Biochemist: The target is a pyrimidine/purine nucleoside phosphorylase from Betaproteobacteria: MSITEKIDGIAVATKANVYFDGKCVSHGIQFADGTKKSVGVILPATLTFNTGAPEVMEGVAGSCRVRLKGPDGEPGEWKTYGAGQSFDVPGNSSFDIEVSGEPYHYICHFG

The starting binder is a nanobody: EVQLVESGGGLVQAGGSLRLSCVASGITVSDHNMAWYRQPPGNERDWVATIDGLGANYADSVKGRFTVSRDNAKNTLYLQMNSLEPEDTATYYCWDQQSQIWGQGTLVTVSS

Predicted structure:
Amino acid sequence: MSITEKIDGIAVATKANVYFDGKCVSHGIQFADGTKKSVGVILPATLTFNTGAPEVMEGVAGSCRVRLKGPDGEPGEWKTYGAGQSFDVPGNSSFDIEVSGEPYHYICHFG
Amino acid sequence: EVQLVESGGGLVQAGGSLRLSCVASGITVSDHNMAWYRQPPGNERDWVATIDGLGANYADSVKGRFTVSRDNAKNTLYLQMNSLEPEDTATYYCWDQQSQIWGQGTLVTVSS
Repeated sequence: MSITEKIDGIAVATKANVYFDGKCVSHGIQFADGTKKSVGVILPATLTFNTGAPEVMEGVAGSCRVRLKGPDGEPGEWKTYGAGQSFDVPGNSSFDIEVSGEPYHYICHFG
Repeated sequence: EVQLVESGGGLVQAGGSLRLSCVASGITVSDHNMAWYRQPPGNERDWVATIDGLGANYADSVKGRFTVSRDNAKNTLYLQMNSLEPEDTATYYCWDQQSQIWGQGTLVTVSS
């Protein structure tokens, strides 16, 4: 597994996105070809996110537990992900994420 | 307290246009990732469009026909819907990603 330590050649939105009273903070980034992603951090907390487009969450540092919304609308099983690991989130859905101890750092890919 | 209030829905013939509004209070619309969703009768809520600091993204089914925008002076999110089709019939909801708050929805009915 490889860990992304830097991203070159991007525009970054200097105003951060602040979620859940500061427990999740991210910056939108845009590549030269128009592709948009975000980079962010989640502090120790348990949070619920809704998705529009499908997402891939790529771990950069720290670890988290994630459970996706199941087909019956009930939460699935918790699975653990750390640096260098990725997890897919279906579009038009939701997931719970739990961070304990150290902050979880990520890159969010859309589509 | 965050509140989102949608308006502008109604009955429109296929090929027509409507502009939906979502007036926000308790947040500054230009500082948040805002989205439109829709729920067709008897179906799950579907994502339509998102707007953030880097621009807008759209579901494939609405690309080229719908445009999301915002008016900072009125603290309002808009959805301009053109070339409407009967399949666009749904209750449309405004959503704020940061606060996770939904509006109450506005009904759009597209007749053939």

Where do they meet?

Structural biologist: Numbering each chain sequentially, without an antibody scheme, binder Leu54 in CDR2 lies against target Ala13, Gly28, Ile29, Gln30 and Lys36. CDR1 reaches target Lys15 and Tyr19, CDR3 covers Tyr19, Phe20 and Asn50, and the framework meets Thr51, Gly52, Ala53 and Asn92. All structures and outcomes here are computed, with no experimental confirmation.

Biochemist: Does Asp31Leu, in the binder's CDR1, reduce binding?

Structural biologist: No, predicted binding holds. The salt bridge to target Lys15 disappears, but leucine still rests against that lysine and adds a backbone hydrogen bond, so the charge seems dispensable. The starting design stays.

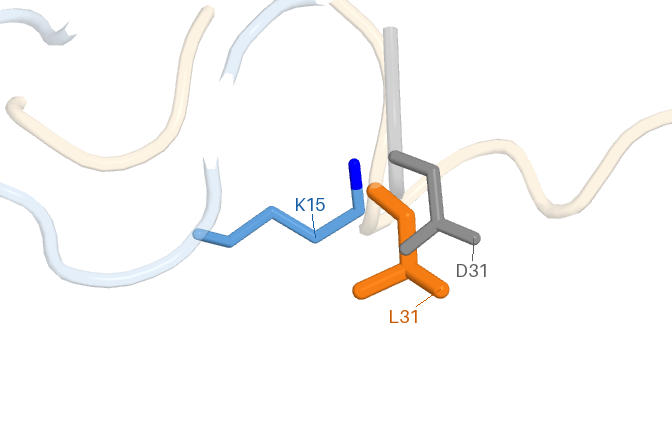
Asp31Leu beside target Lys15, with the old side chain gray, the new one orange and the target blue. In every panel, a dashed line is a polar contact in that particular model; the description keeps to bonds found in a majority of the models.

Biochemist: Is Asn33Gly in CDR1 with Asp52Trp in CDR2 a gain, a loss or neutral?

Structural biologist: A predicted loss. It removes side chains that hydrogen-bond to target Tyr19 and pair with target Lys36, respectively. The candidate cannot be placed reliably, and either replacement could be responsible.

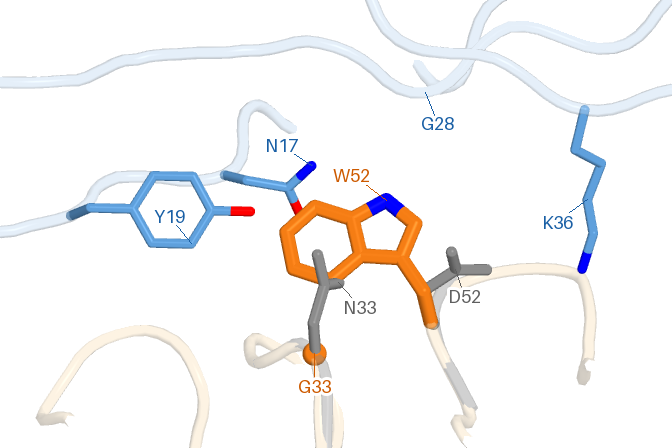
Asp52Trp and Asn33Gly laid onto the earlier pose, near target Tyr19 and Lys36.

Biochemist: Would Leu54Asp be a step backward?

Structural biologist: Yes, predicted binding worsens, and no dependable pose emerges. Leucine covers the target patch around Gly28 and Ile29, where burying a carboxylate is probably costly.

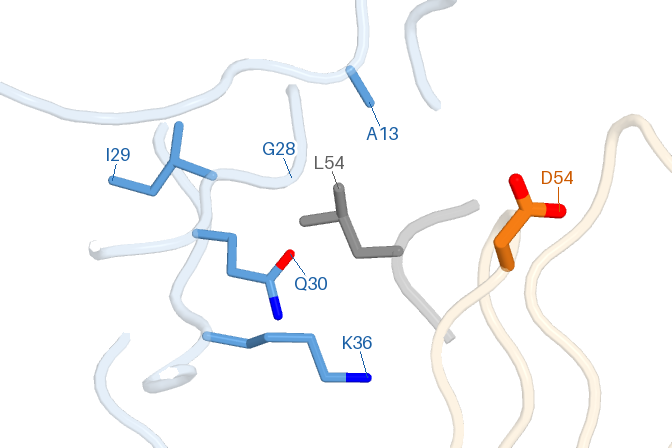
Leu54Asp laid onto the earlier pose, near target Ala13, Gly28 and Ile29.

Biochemist: After Gln98Leu in CDR3, does the nanobody bind more or less avidly?

Structural biologist: Less avidly, the prediction suggests. Glutamine lies against target Tyr19, while leucine's placement is uncertain. The polar amide may matter here.

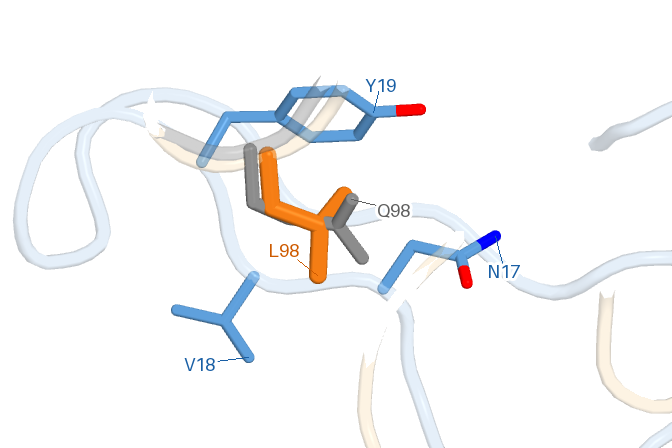
Gln98Leu with target Asn17, Val18 and Tyr19.

Biochemist: Does combining Asp31Asn, Asp52Asn and Leu54Gly reduce binding?

Structural biologist: Yes, it is predicted to. The binder gives up the charges that pair with target Lys15 and Lys36, along with leucine's nonpolar bulk. There is no trustworthy pose, and the effects cannot be separated.

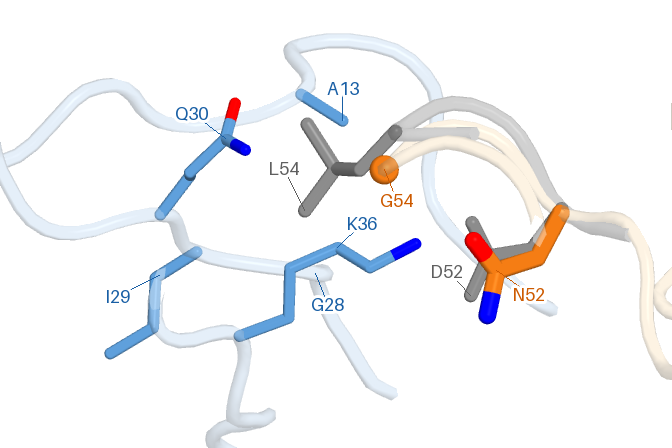
Leu54Gly and Asp52Asn laid onto the earlier pose, near target Ile29 and Lys36.

Biochemist: How would you label Gln98Trp: gain, loss or neutral?

Structural biologist: A computed loss. An aromatic ring might seem a good substitute for glutamine against target Tyr19, but no convincing arrangement appears. As with leucine, extra hydrophobic surface here does not seem to help.

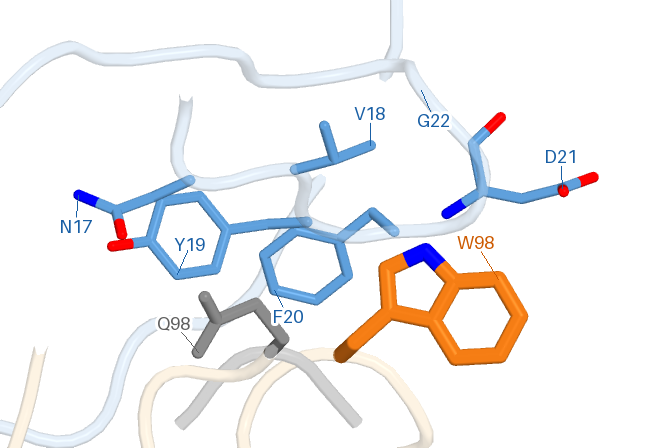
Gln98Trp with target residues Asn17 through Gly22.

Biochemist: Would Gln100His in CDR3 set the binder back?

Structural biologist: No, the prediction is more like standing still. Glutamine's contact with target Phe20 gives way to histidine grazing Thr48 and Asn50. Framework hydrogen bonds to target Thr51 and Asn92 also go, as does binder Leu54's contact with Ala13. The contacts don't explain the tie, and the starting design stays.

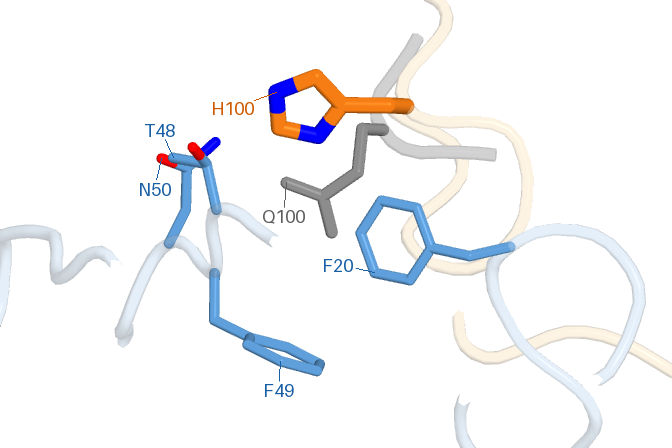
Gln100His with target Phe20, Thr48 and Asn50.

Biochemist: With Leu54Glu, is binding more or less avid?

Structural biologist: Less avid, as modelled, with the pose unresolved. Glutamate reaches farther than aspartate, yet apparently cannot replace leucine's nonpolar contact either, even with target Lys36 nearby.

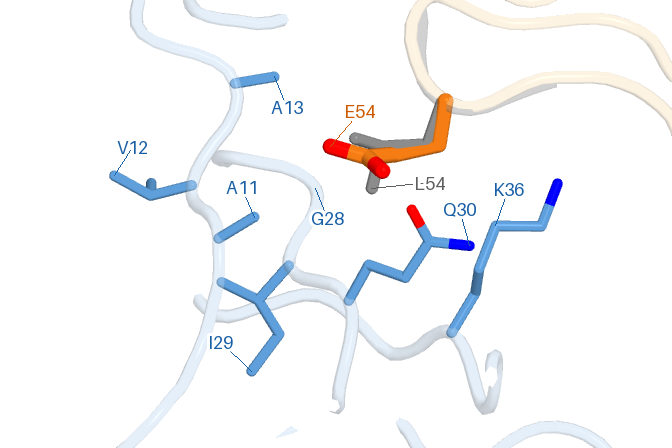
Leu54Glu laid onto the earlier pose, near target Ala13, Ile29 and Lys36.

Biochemist: Does Leu54Ser weaken binding?

Structural biologist: Yes, predicted binding drops, again without a reliable pose. Serine is uncharged, so charge alone cannot explain this position's sensitivity. Losing hydrophobic coverage probably matters.

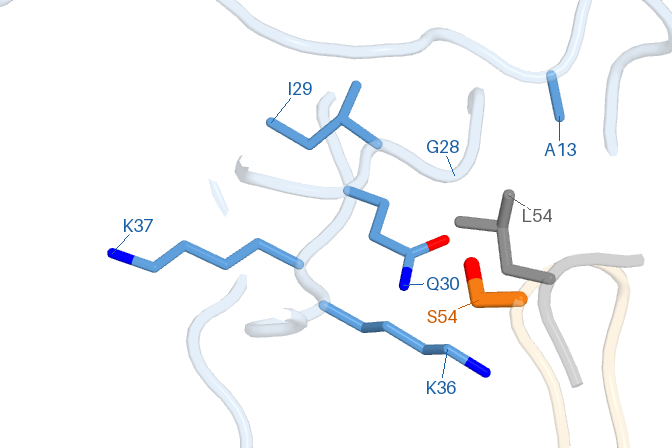
Leu54Ser with target Gly28, Ile29, Gln30 and Lys36.

Biochemist: Gain, loss or neutral for Asn33Asp?

Structural biologist: Loss, by the prediction. Asparagine hydrogen-bonds to target Tyr19. Aspartate keeps its shape but adds a charge and lacks its donor group. Either difference might matter, since the new contacts are uncertain.

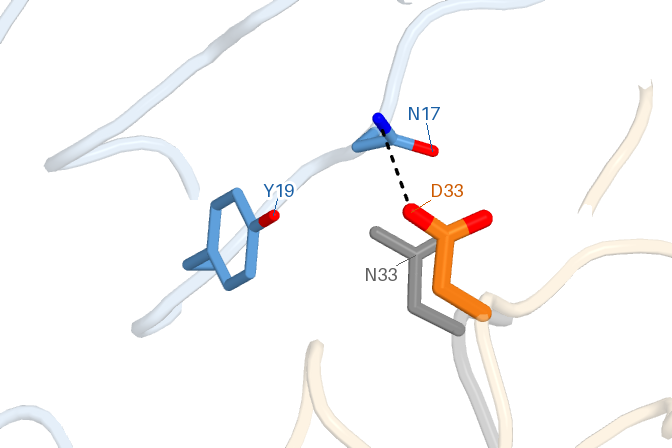
Asn33Asp with target Asn17 and Tyr19.

Biochemist: Would Leu54Phe be a step backward?

Structural biologist: No, a predicted step forward. Phenylalanine keeps leucine's partners and extends to target Ala11 and Val12, suggesting that a broad ring covers this patch better. Binder Asn57 and Gln98 also gain hydrogen bonds to target Lys36 and Asn17, respectively. This becomes the best design so far.

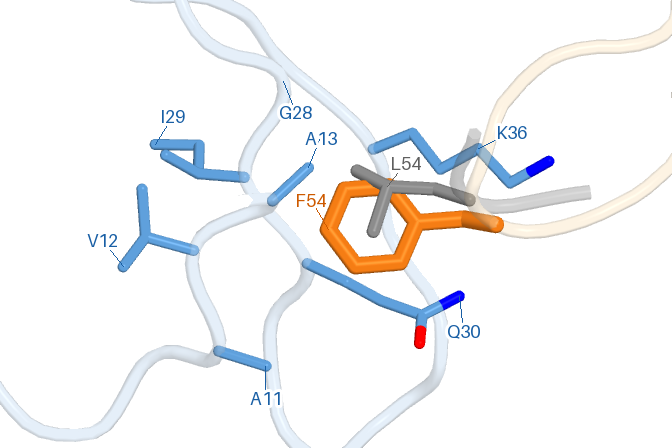
Leu54Phe with target Ala11, Val12, Ala13 and Ile29.

Biochemist: After Phe54Trp, together with Gln97Met in CDR3, does it bind more or less avidly?

Structural biologist: More avidly, it seems from the prediction, and both are carried forward. Tryptophan loses target Ala11 and Val12 but makes a backbone hydrogen bond to Lys36. Methionine stays against target Tyr19 without glutamine's hydrogen bond. Elsewhere, binder Glu44 gains a salt bridge to target Lys69, while binder Tyr37, Gly55 and Asn57 lose hydrogen bonds. Neither replacement can take sole credit.

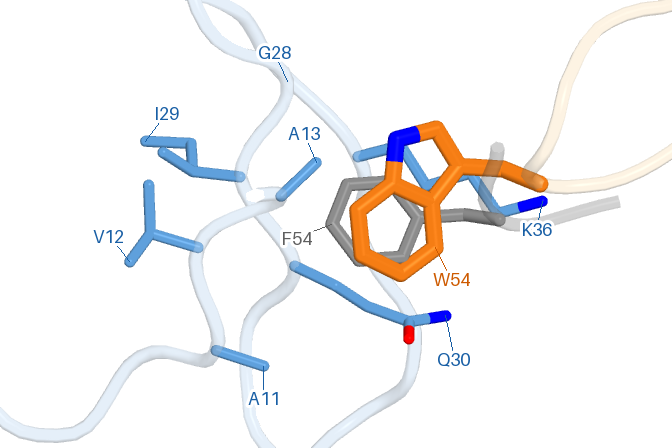
Phe54Trp with target Ala11, Val12, Ile29 and Lys36.

Biochemist: Does Trp54Phe with Met97Glu reduce binding?

Structural biologist: No, modelled binding holds. Phenylalanine regains target Ala11 and Val12, and glutamate both touches and hydrogen-bonds to target Tyr19. Framework contacts lost at target Lys69 and Asn92 may offset those gains. The best design so far keeps Trp54 and Met97.

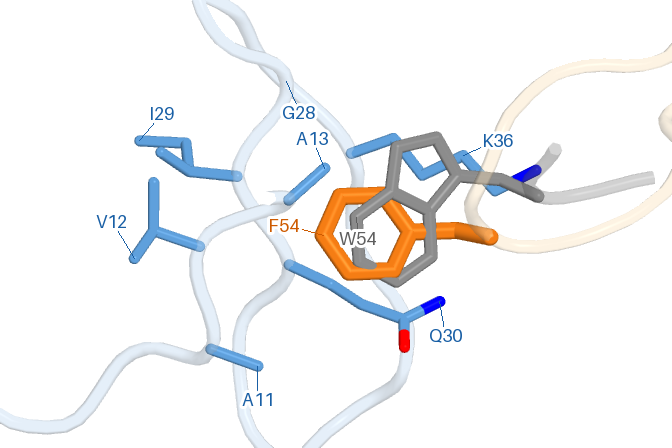
Trp54Phe with target Ala11, Val12, Gln30 and Lys36.

Biochemist: How would you label Asp52Tyr with Gln98Asn?

Structural biologist: A predicted gain, and both are kept. Binder Asp52 has no stable target partner by this stage, and neither does the tyrosine. Asparagine stays against target Tyr19, trading glutamine's hydrogen bond to Asn17 for a backbone-to-backbone bond with Phe20. The shorter amide may let the backbones approach, though its contribution isn't isolated.

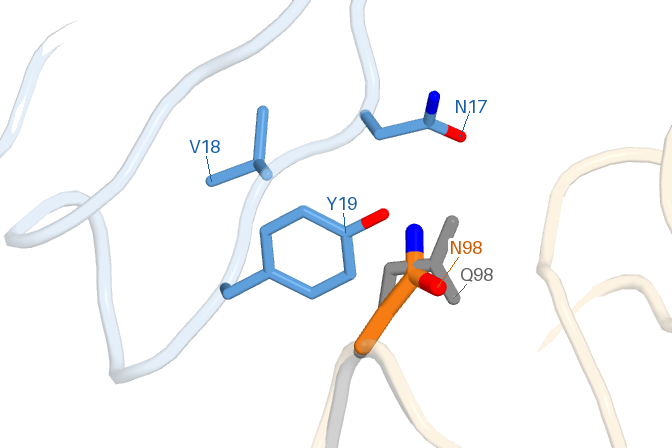
Gln98Asn with target Asn17, Val18 and Tyr19.

Biochemist: Would Gly53Ala, Trp54Phe and Asn57Thr, all in CDR2, be a step backward?

Structural biologist: No, a large predicted step forward, and all are retained. Tryptophan by now touches only target Lys36, whereas phenylalanine also spans Ala11 to Ala13 and Gly28 to Gln30, with a backbone hydrogen bond to Gln30. Alanine brushes target Ala13, and threonine adds light contact with Lys36 and Phe110. Binder Tyr52 now meets target Phe110, and binder Asn98 hydrogen-bonds to Asn17 instead of Phe20. The loop may settle better as a whole, since Trp54Phe in different company only ties.

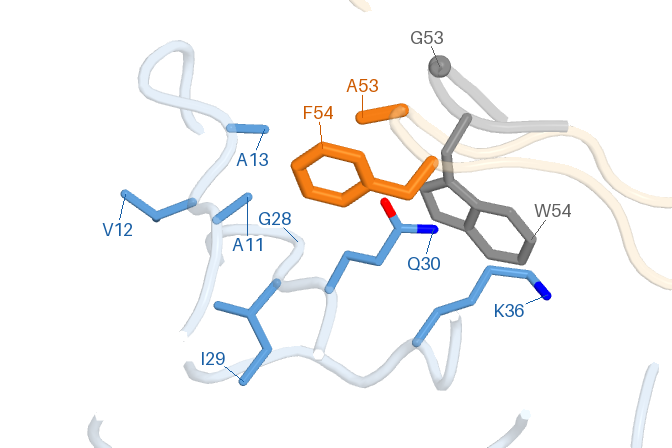
Trp54Phe and Gly53Ala with target Ala13, Gln30 and Lys36.

Biochemist: After Tyr52Asp, Met97Gln and Ser99Thr, is binding more or less avid?

Structural biologist: Far less avid, as computed. Aspartate restores the salt bridge to target Lys36 but gives up Phe110. Glutamine still meets target Tyr19, and CDR3 position 99 has no steady partner either way. Binder Phe54 and Asn98 lose their hydrogen bonds. The salt bridge apparently cannot compensate.

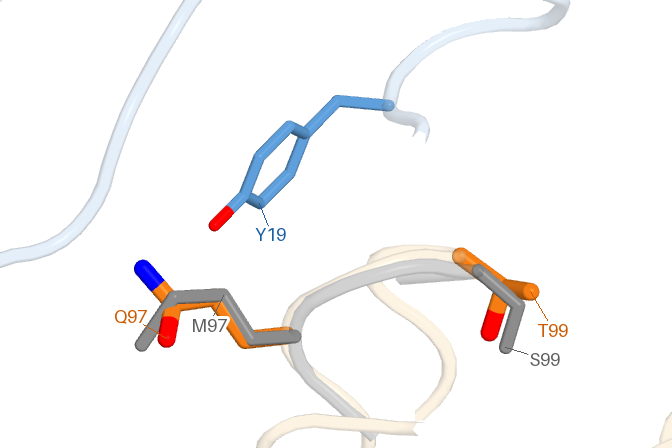
Met97Gln and Ser99Thr with target Tyr19.

Biochemist: Does Tyr52Asp with Met97Glu and Asn98Gln reduce binding?

Structural biologist: Yes, sharply, in the prediction. Aspartate again exchanges target Phe110 for Lys36, glutamate hydrogen-bonds to Tyr19, and glutamine keeps the bond to Asn17. However, binder Asn33 and Asp46 lose their bonds to target Tyr19 and Asn92. New polar contacts need not add up to a better interface.

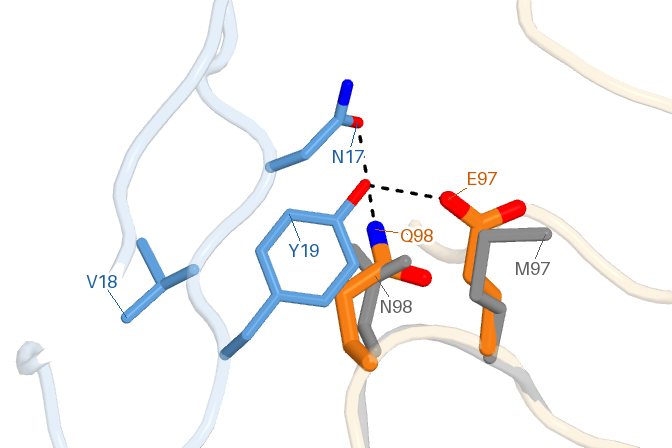
Asn98Gln and Met97Glu with target Asn17, Val18 and Tyr19.

Biochemist: Gain, loss or neutral for Asp31Asn, Phe54Glu and Trp95Leu together?

Structural biologist: A large predicted loss. The salt bridge to target Lys15 becomes a hydrogen bond, and glutamate keeps only Lys36 from phenylalanine's patch. In CDR3, leucine scarcely reaches target Asn50, where tryptophan rests. The earlier Leu54Glu result makes glutamate a likely contributor, though perhaps not the only one.

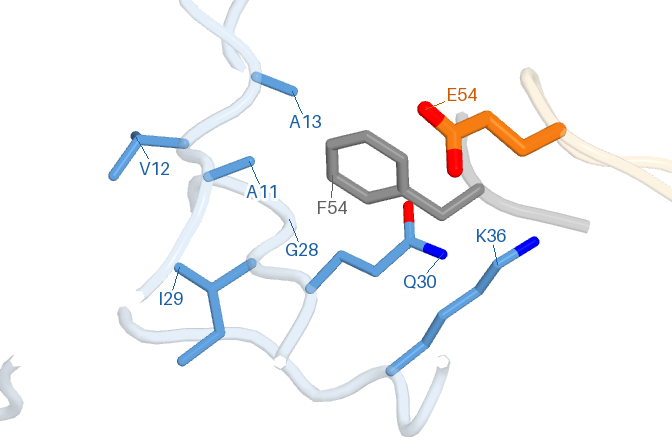
Phe54Glu with target Ala13, Ile29 and Lys36.

Biochemist: Would Tyr52Leu with Asn98Met be a step backward?

Structural biologist: Yes, expected binding worsens greatly. Leucine loses target Phe110, and methionine touches target Asn17 and Tyr19 without asparagine's hydrogen bond. Binder Met97 also leaves Tyr19, and Phe54 loses its backbone bond. Hydrophobicity alone seems a poor substitute for the ring and amide together.

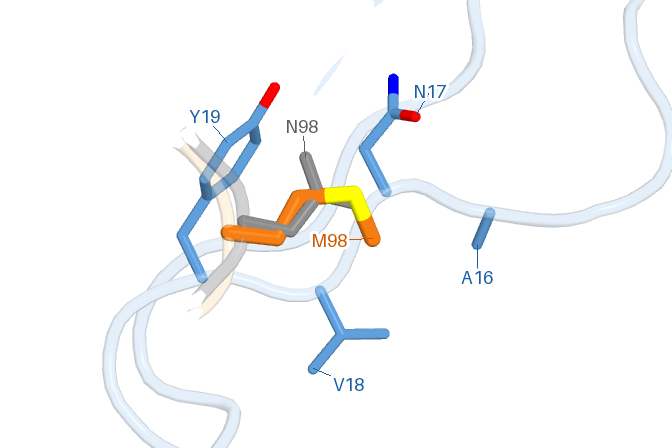
Asn98Met with target Asn17, Val18 and Tyr19.

Biochemist: Which design comes out best overall?

Structural biologist: The one carrying Asp52Tyr, Gly53Ala, Leu54Phe, Asn57Thr, Gln97Met and Gln98Asn. It has a confidently modelled interface and is predicted to bind far better than the start: EVQLVESGGGLVQAGGSLRLSCVASGITVSDHNMAWYRQPPGNERDWVATIYAFGATYADSVKGRFTVSRDNAKNTLYLQMNSLEPEDTATYYCWDMNSQIWGQGTLVTVSS

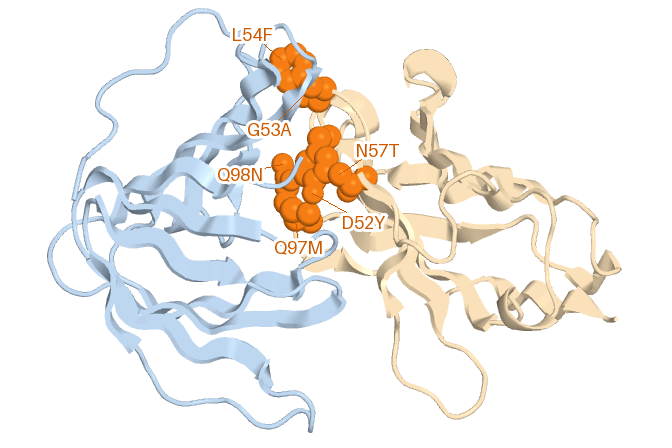
The final complex, with the target pale blue, the binder pale orange and side chains that differ from the start as orange spheres.

Biochemist: So what does this target want from a binder?

Structural biologist: Most clearly, the predictions favor a large hydrophobic side chain at binder position 54, with phenylalanine covering the patch from target Ala11 across to Lys36. They also favor amides at binder positions 33 and 98, near target Tyr19 and Asn17.

Binder Tyr52 against target Phe110 and Met97 against target Tyr19 are favored in combinations, as are binder Ala53 and Thr57, so their individual value is uncertain. Binder Asp31, Trp95 and Gln100 meet target Lys15, Asn50 and Phe20, although Leu31 and His100 are tolerated. Framework Glu44, Asp46 and Trp47 add support around target Lys69 and Asn92.

The predictions argue against acidic or small residues at binder position 54, aspartate at 33, hydrophobic replacements at 98, and combinations that trade the ring at 52 for a salt bridge.